Fitting a minibinder to a clostridial nucleotidyl transferase domain

A surface crowded with arginines and lysines poses an awkward chemical problem: each side chain offers a positive tip on a greasy stalk. The site considered here, on a polymerase nucleotidyl transferase domain-containing protein from Clostridia, mixes such residues with acidic and nonpolar ones.

The target sequence is: MSINEYIEFVLNKLISFYAPQSIYLFGSQARNDANEDSDIDFLIIKESNKPKRLRALEFRKELRGQNCYPVDILVYTPQEFKDECNIKGTIAYHVKREGKLLYGQKSTSAS

The starting design, an 85-residue helical minibinder, is: MTNAERILAIEPEELQDAFMEPFTREAIRGGERGLYREVMKLLRDTARLARELGVERERAEDILDLIRISYGMALHEYRYAKRDQ

The binder's fourth helix runs along the site, while its second touches the edge. All structures and binding effects here come from a prediction model, not from measurement. Each mutant is built on and compared with the working design, the best one so far.

We begin with Glu14→Phe, in the second helix, where the glutamate has no stable target contact. Predicted affinity increases, and this becomes the working design. The phenylalanine finds no partner either. Binder Glu77 gains a salt bridge to target Arg53 while the second helix loses some packing, so any benefit seems indirect.

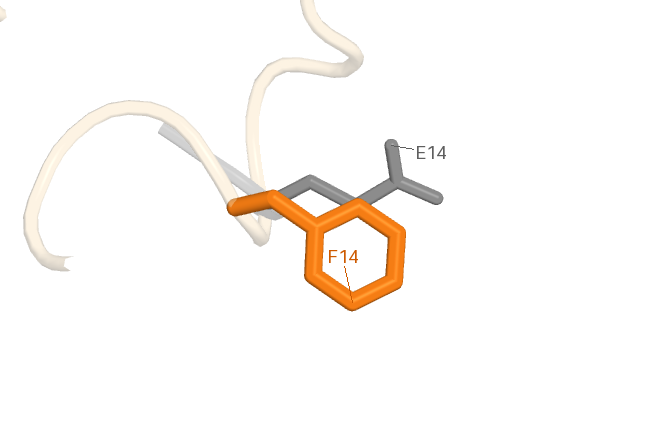
Glu14→Phe, with the old side chain gray and the new one orange; target residues, blue in close-ups, are too distant to appear here. Throughout, dashed lines are the polar contacts of just the one model drawn; the text goes by what most predictions agree on, which may be fewer bonds.

Tyr80→Met/Asp84→Asn alters the end of the fourth helix. The tyrosine rests against target Phe26, Thr90, Ile91 and His94, and the aspartate hydrogen-bonds to His94 and the Gly89 backbone. Computed binding goes down sharply. Methionine misses Phe26, and asparagine only touches target Lys88. Lost aromatic packing, lost hydrogen bonds or both could be responsible.

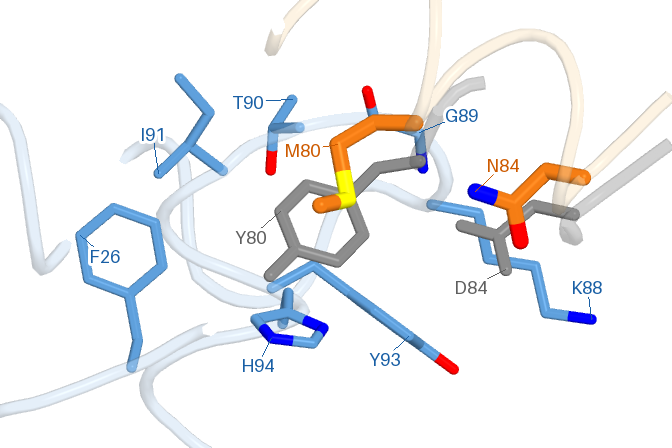
Tyr80→Met/Asp84→Asn beside target Phe26, Lys88, Gly89, Ile91 and His94.

Asp65→Asn/Arg83→Glu/Asp84→Gly replaces that same aspartate, along with residues that form salt bridges to target Arg64 and Glu98. The predicted loss is large, and the model cannot place the binder reliably. Removing several polar anchors together may be too much.

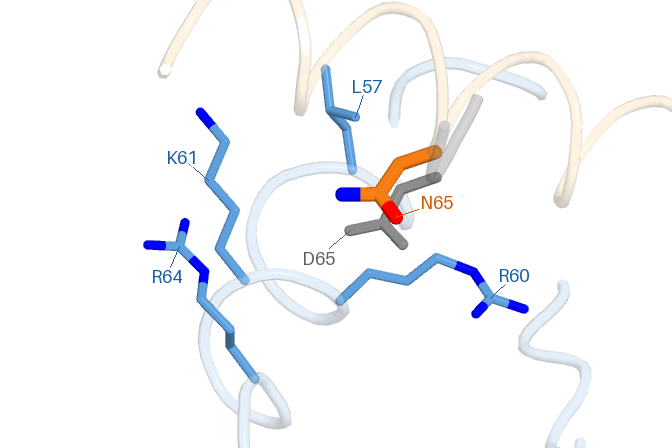
Asp65→Asn with target Leu57, Arg60, Lys61 and Arg64.

In Glu61→Tyr/Ile69→Phe/Arg83→Gln, the glutamate starts against target Arg64, the isoleucine among Arg53, Ala56 and Arg60, and the arginine paired with Glu98. This mutant is far less likely to bind, by the model. Phenylalanine trades Ala56 and Arg60 for target Leu74, suggesting a poor fit, but the Glu98 bridge and a hydrogen bond to Arg64 also disappear.

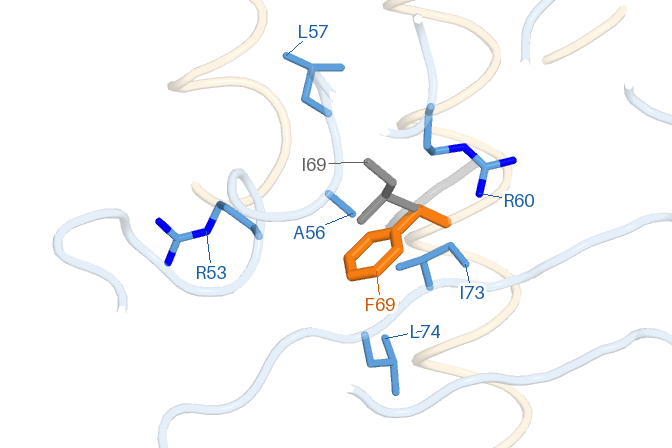
Ile69→Phe among target Arg53, Ala56, Arg60 and Leu74.

Leu15→Asp/Leu53→Arg/Asp62→Lys changes two binder leucines without lasting target contacts, plus an aspartate that touches target Leu57 and bridges to Lys61 and Arg64. Computed binding goes up, and all three mutations are kept. The lysine retains only the Leu57 contact, but the second helix engages: binder Glu13, Phe14 and Asp17 meet target Leu54, Pro51 and Arg53, respectively. That may outweigh the lost bridges, though no single mutation can take the credit.

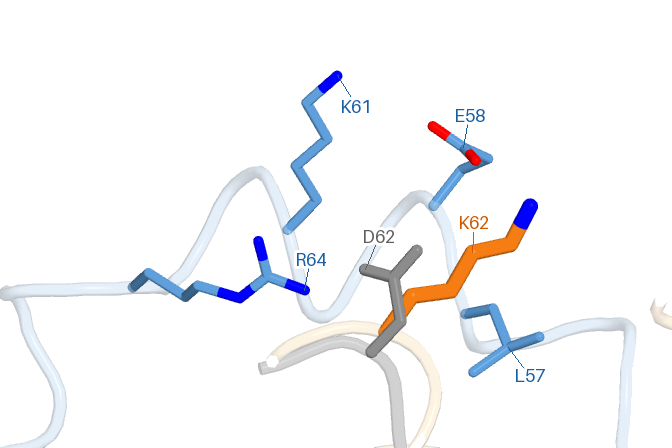
Asp62→Lys near target Leu57, Lys61 and Arg64.

Glu61→Gln/Tyr80→Met revisits the glutamate beside target Arg64 and the ring against Phe26, Ile91 and His94. Predicted affinity decreases steeply. Glutamine still touches Arg64, but methionine again misses Phe26, and the binder shifts, shedding those new second-helix contacts. Suspicion falls on the missing ring, although that mutation is not isolated.

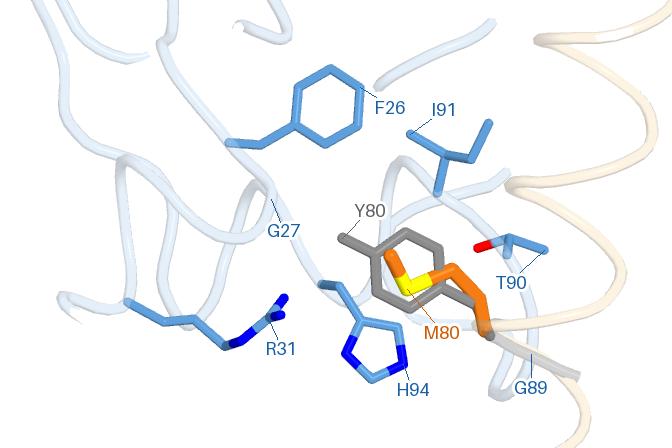
Tyr80→Met with target Phe26, Ile91 and His94.

Ile7→Leu/Glu13→Gln/Lys62→Asp involves an isoleucine off the interface, a glutamate on target Leu54 and a lysine on Leu57. Computed binding is about level, so the working design stays. The restored aspartate recovers its bridges to target Lys61 and Arg64, which suggests they are not decisive.

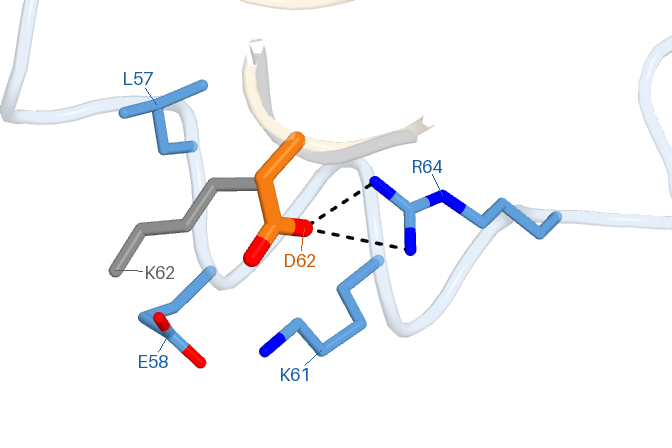
Lys62→Asp facing target Leu57, Lys61 and Arg64.

Lys62→Phe/His76→Asn/Tyr80→Thr swaps that lysine and two rings lying against target Phe26 and Ile91. The histidine also hydrogen-bonds to target Asp41 and Asp72. A large predicted loss follows, with no dependable binding geometry. The smaller replacements for the rings probably cannot span this patch, though the phenylalanine may contribute.

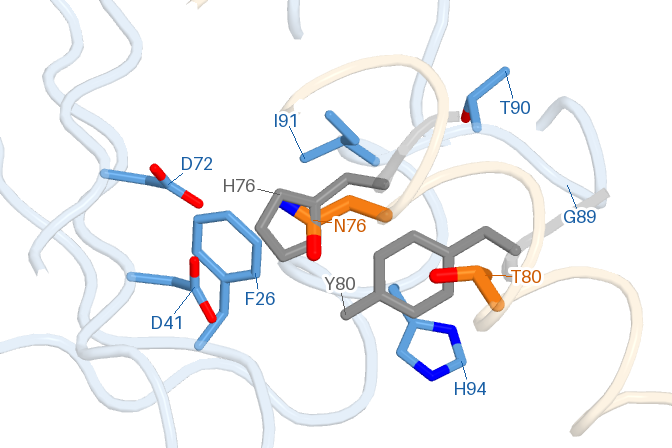
His76→Asn/Tyr80→Thr with target Phe26, Asp41, Asp72, Ile91 and His94.

Glu13→Lys reverses the charge of a second-helix residue touching target Leu54. Predicted affinity decreases. The lysine has no steady partner, and binder Asp17 loses its backbone hydrogen bond to target Arg53. This positive stretch of the target plausibly repels the added charge.

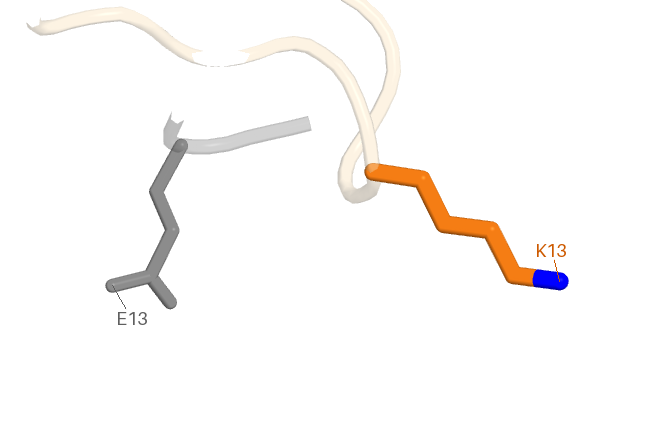
Glu13→Lys, with the old binder laid onto the new pose and no target residue near enough to draw.

Gly72→Glu adds a side chain where the fourth helix only grazes target Asp72. Computed binding falls a long way. The glutamate forms a salt bridge with target Arg60 but also presses against Asp72, and crowding two negative charges likely costs more than the bridge returns.

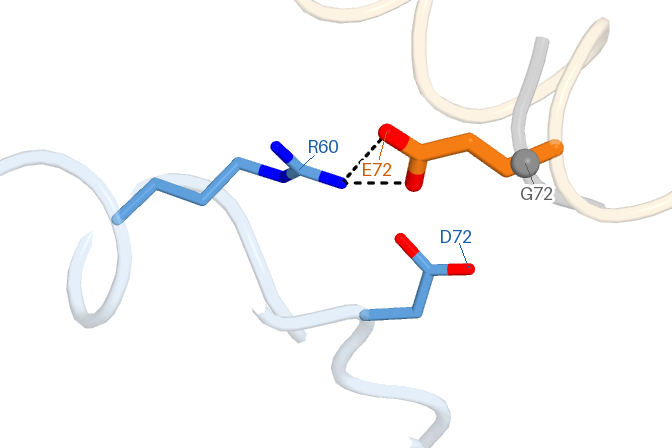
Gly72→Glu with target Arg60 and Asp72.

Glu21→Tyr/Glu61→Tyr replaces glutamates lying against target Arg53 and Arg64, respectively. By the model, the mutant is much less likely to bind. Binder Tyr61 keeps its contact, but Tyr21 has none and other second-helix contacts drop away. Less negative charge facing the arginines is a possible cause.

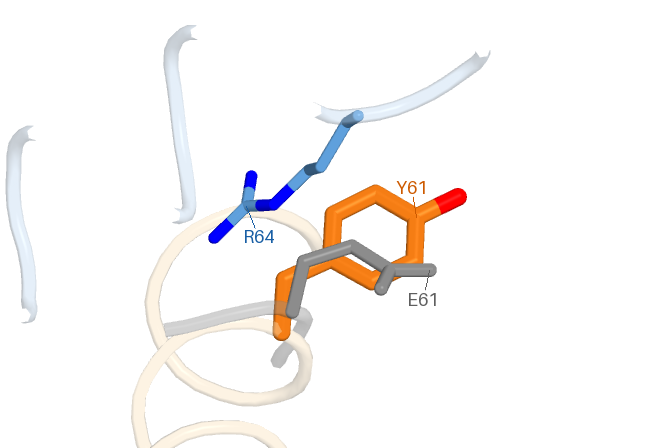
Glu61→Tyr next to target Arg64.

In Ile69→His/Ser70→Thr, the isoleucine is nestled among target Arg53, Ala56, Leu57 and Arg60, while the serine just brushes Arg53. The predicted loss is large. Histidine keeps only Arg53 of those four, reaching instead to target Leu74 and hydrogen-bonding to the Ile73 backbone. Threonine's contact stays marginal, so a polar ring in a nonpolar niche is the likelier problem.

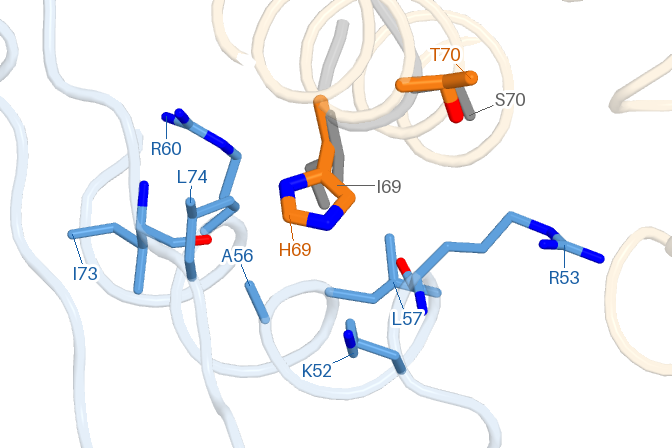
Ile69→His/Ser70→Thr among target Arg53, Ala56, Leu57, Arg60, Ile73 and Leu74.

Pro12→Ser/Pro22→Ala exchanges prolines in a loop and in the second helix, neither in regular contact with the target. The result is a predicted gain, and both mutations join the working design. The new residues also stay off the interface, but binder Ser70 now hydrogen-bonds to target Arg53. Proline constrains the backbone, so its removal may let the helices settle differently.

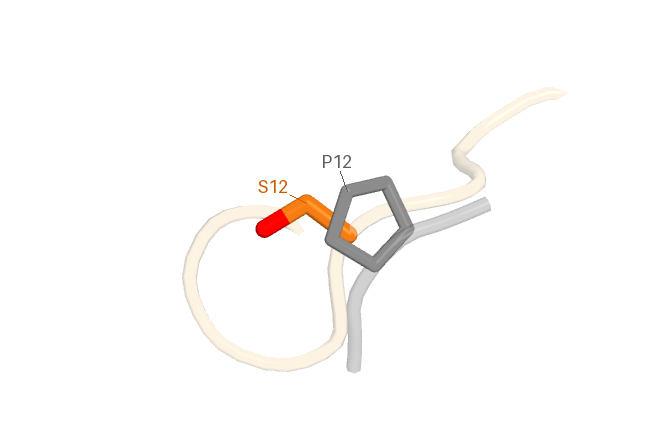
Pro12→Ser, with no target residue close enough to show.

Arg83→His changes a residue that pairs with target Glu98 but sits near the like-charged Arg31. Predicted affinity holds about steady, and the mutation is not kept. Histidine merely skims target His94. Losing an attraction and a repulsion together may roughly cancel.

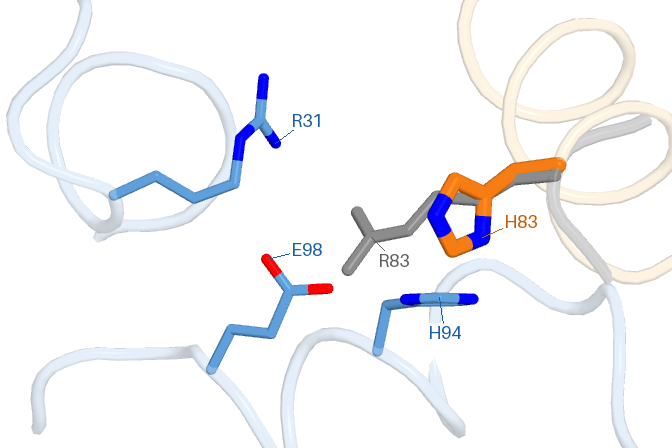
Arg83→His with target Arg31, His94 and Glu98.

Gly72→Arg returns to the glycine next to target Asp72. Computed binding is essentially unchanged, and glycine stays. Arginine bridges to target Asp39 and Asp72, while binder His76 loses packing against target Asp41. A long side chain evidently fits, which points to charge as glutamate's problem here.

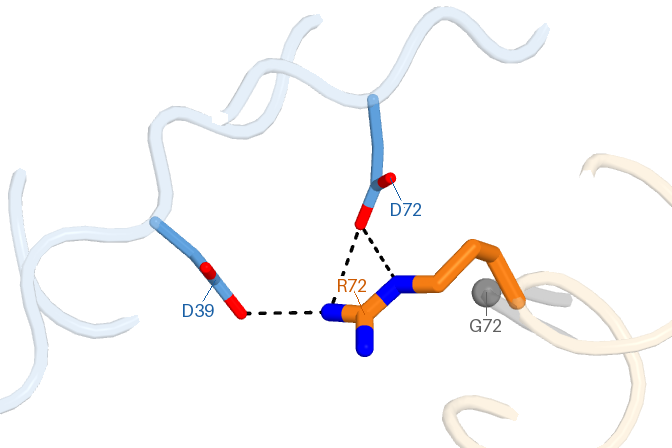
Gly72→Arg beside target Asp39 and Asp72.

Leu66→Asn alters a fourth-helix residue resting on target Arg53. Predicted affinity decreases greatly. Asparagine touches target Leu54 instead, and binder Asp65 slips off target Arg60. Leucine probably covers the hydrocarbon stalk of Arg53 in a way a small amide cannot.

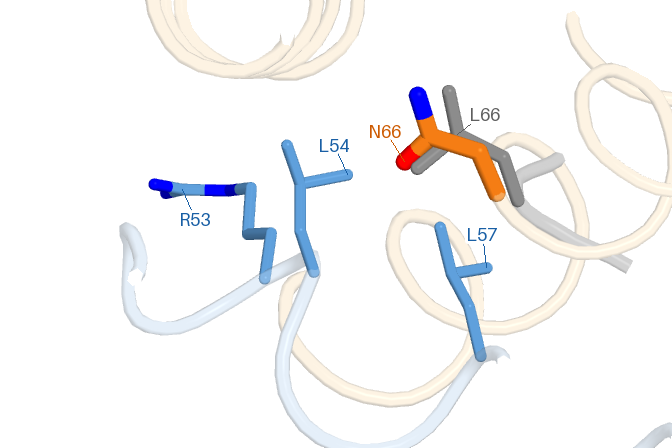
Leu66→Asn near target Arg53, Leu54 and Leu57.

Ile69→Val trims one carbon from the side chain among target Arg53, Ala56, Leu57 and Arg60. The mutant is about as likely to bind, by the model, and isoleucine is retained. Valine touches only the two arginines, but binder Leu66 picks up Leu57, perhaps compensating.

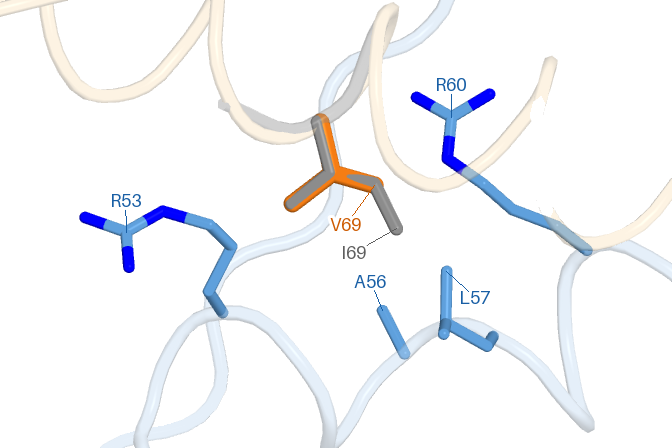
Ile69→Val among target Arg53, Ala56, Leu57 and Arg60.

Met20→His/Asp65→Ala/Ser70→Gly replaces a methionine grazing target Arg53, an aspartate touching Arg60 and bridging to Arg64, and the serine hydrogen-bonded to Arg53. Computed binding goes down. All three replacements make only glancing contact, and the two missing polar links are a reasonable explanation.

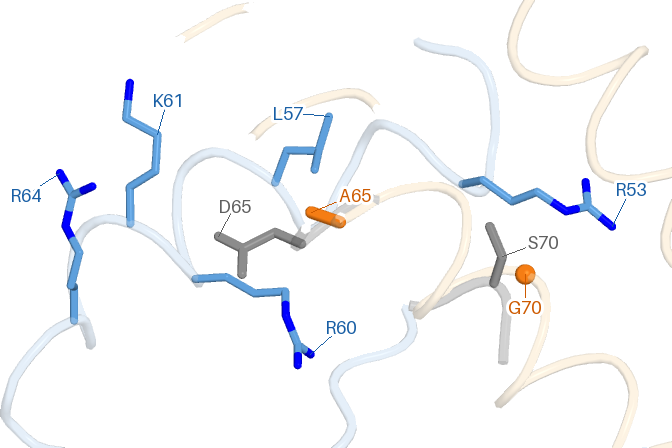
Asp65→Ala/Ser70→Gly with target Arg53, Leu57, Arg60 and Arg64.

In Glu13→Gln/Leu66→Val/Met73→Arg, the glutamate lightly touches target Lys50 and Leu54, the leucine covers Arg53, and the methionine lies across Lys52, Arg53 and Leu74. The predicted loss is large, and no convincing complex emerges. An arginine facing two positive residues is a likely cause, though shortening the leucine could matter too.

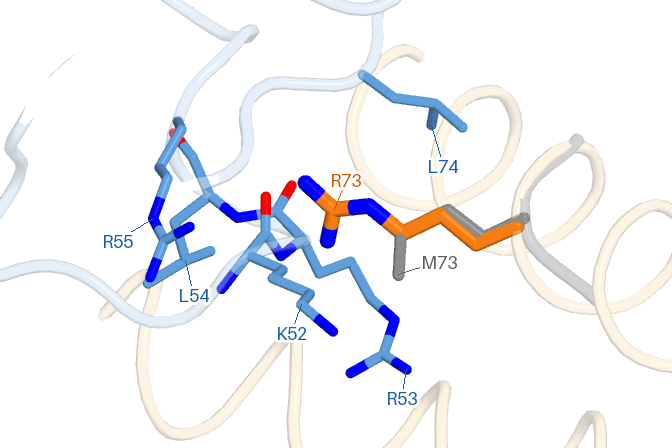
Met73→Arg, laid onto the earlier design's pose, with target Lys52, Arg53 and Leu74.

The best design overall carries Pro12→Ser/Glu14→Phe/Leu15→Asp/Pro22→Ala/Leu53→Arg/Asp62→Lys and is far more likely to bind than the start, by the model.

Its sequence is: MTNAERILAIESEFDQDAFMEAFTREAIRGGERGLYREVMKLLRDTARLARERGVERERAEKILDLIRISYGMALHEYRYAKRDQ

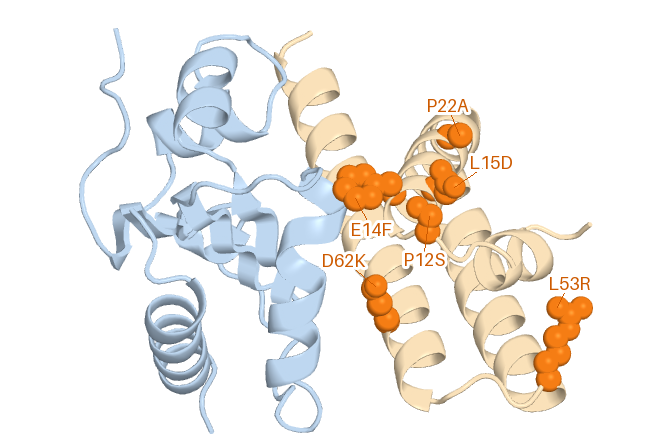
The final complex, with the target pale blue, the binder pale orange and side chains that differ from the start as orange spheres.

The predictions favor a long helix whose chemistry changes along its length. Its middle wants nonpolar side chains around target Arg53: binder Leu66, isoleucine or valine at 69, and probably Met73. Farther along, binder His76 and Tyr80 set rings against target Phe26 and Ile91, while binder His76 and Asp84 supply hydrogen bonds, though the evidence for these comes from combined mutations. Binder Asp17, Asp65 and Ser70 offer acidic or hydroxyl partners to the target's arginines, and positions 62 and 83 appear more tolerant.

The predictions disfavor a positive charge at binder position 13, a negative one at 72, a small polar residue at 66 and probably a ring at 69. Extra salt bridges do not by themselves ensure a predicted gain. Most retained mutations lie at positions that began without target contacts, which suggests preserving the fourth helix's anchors and tuning the scaffold around them.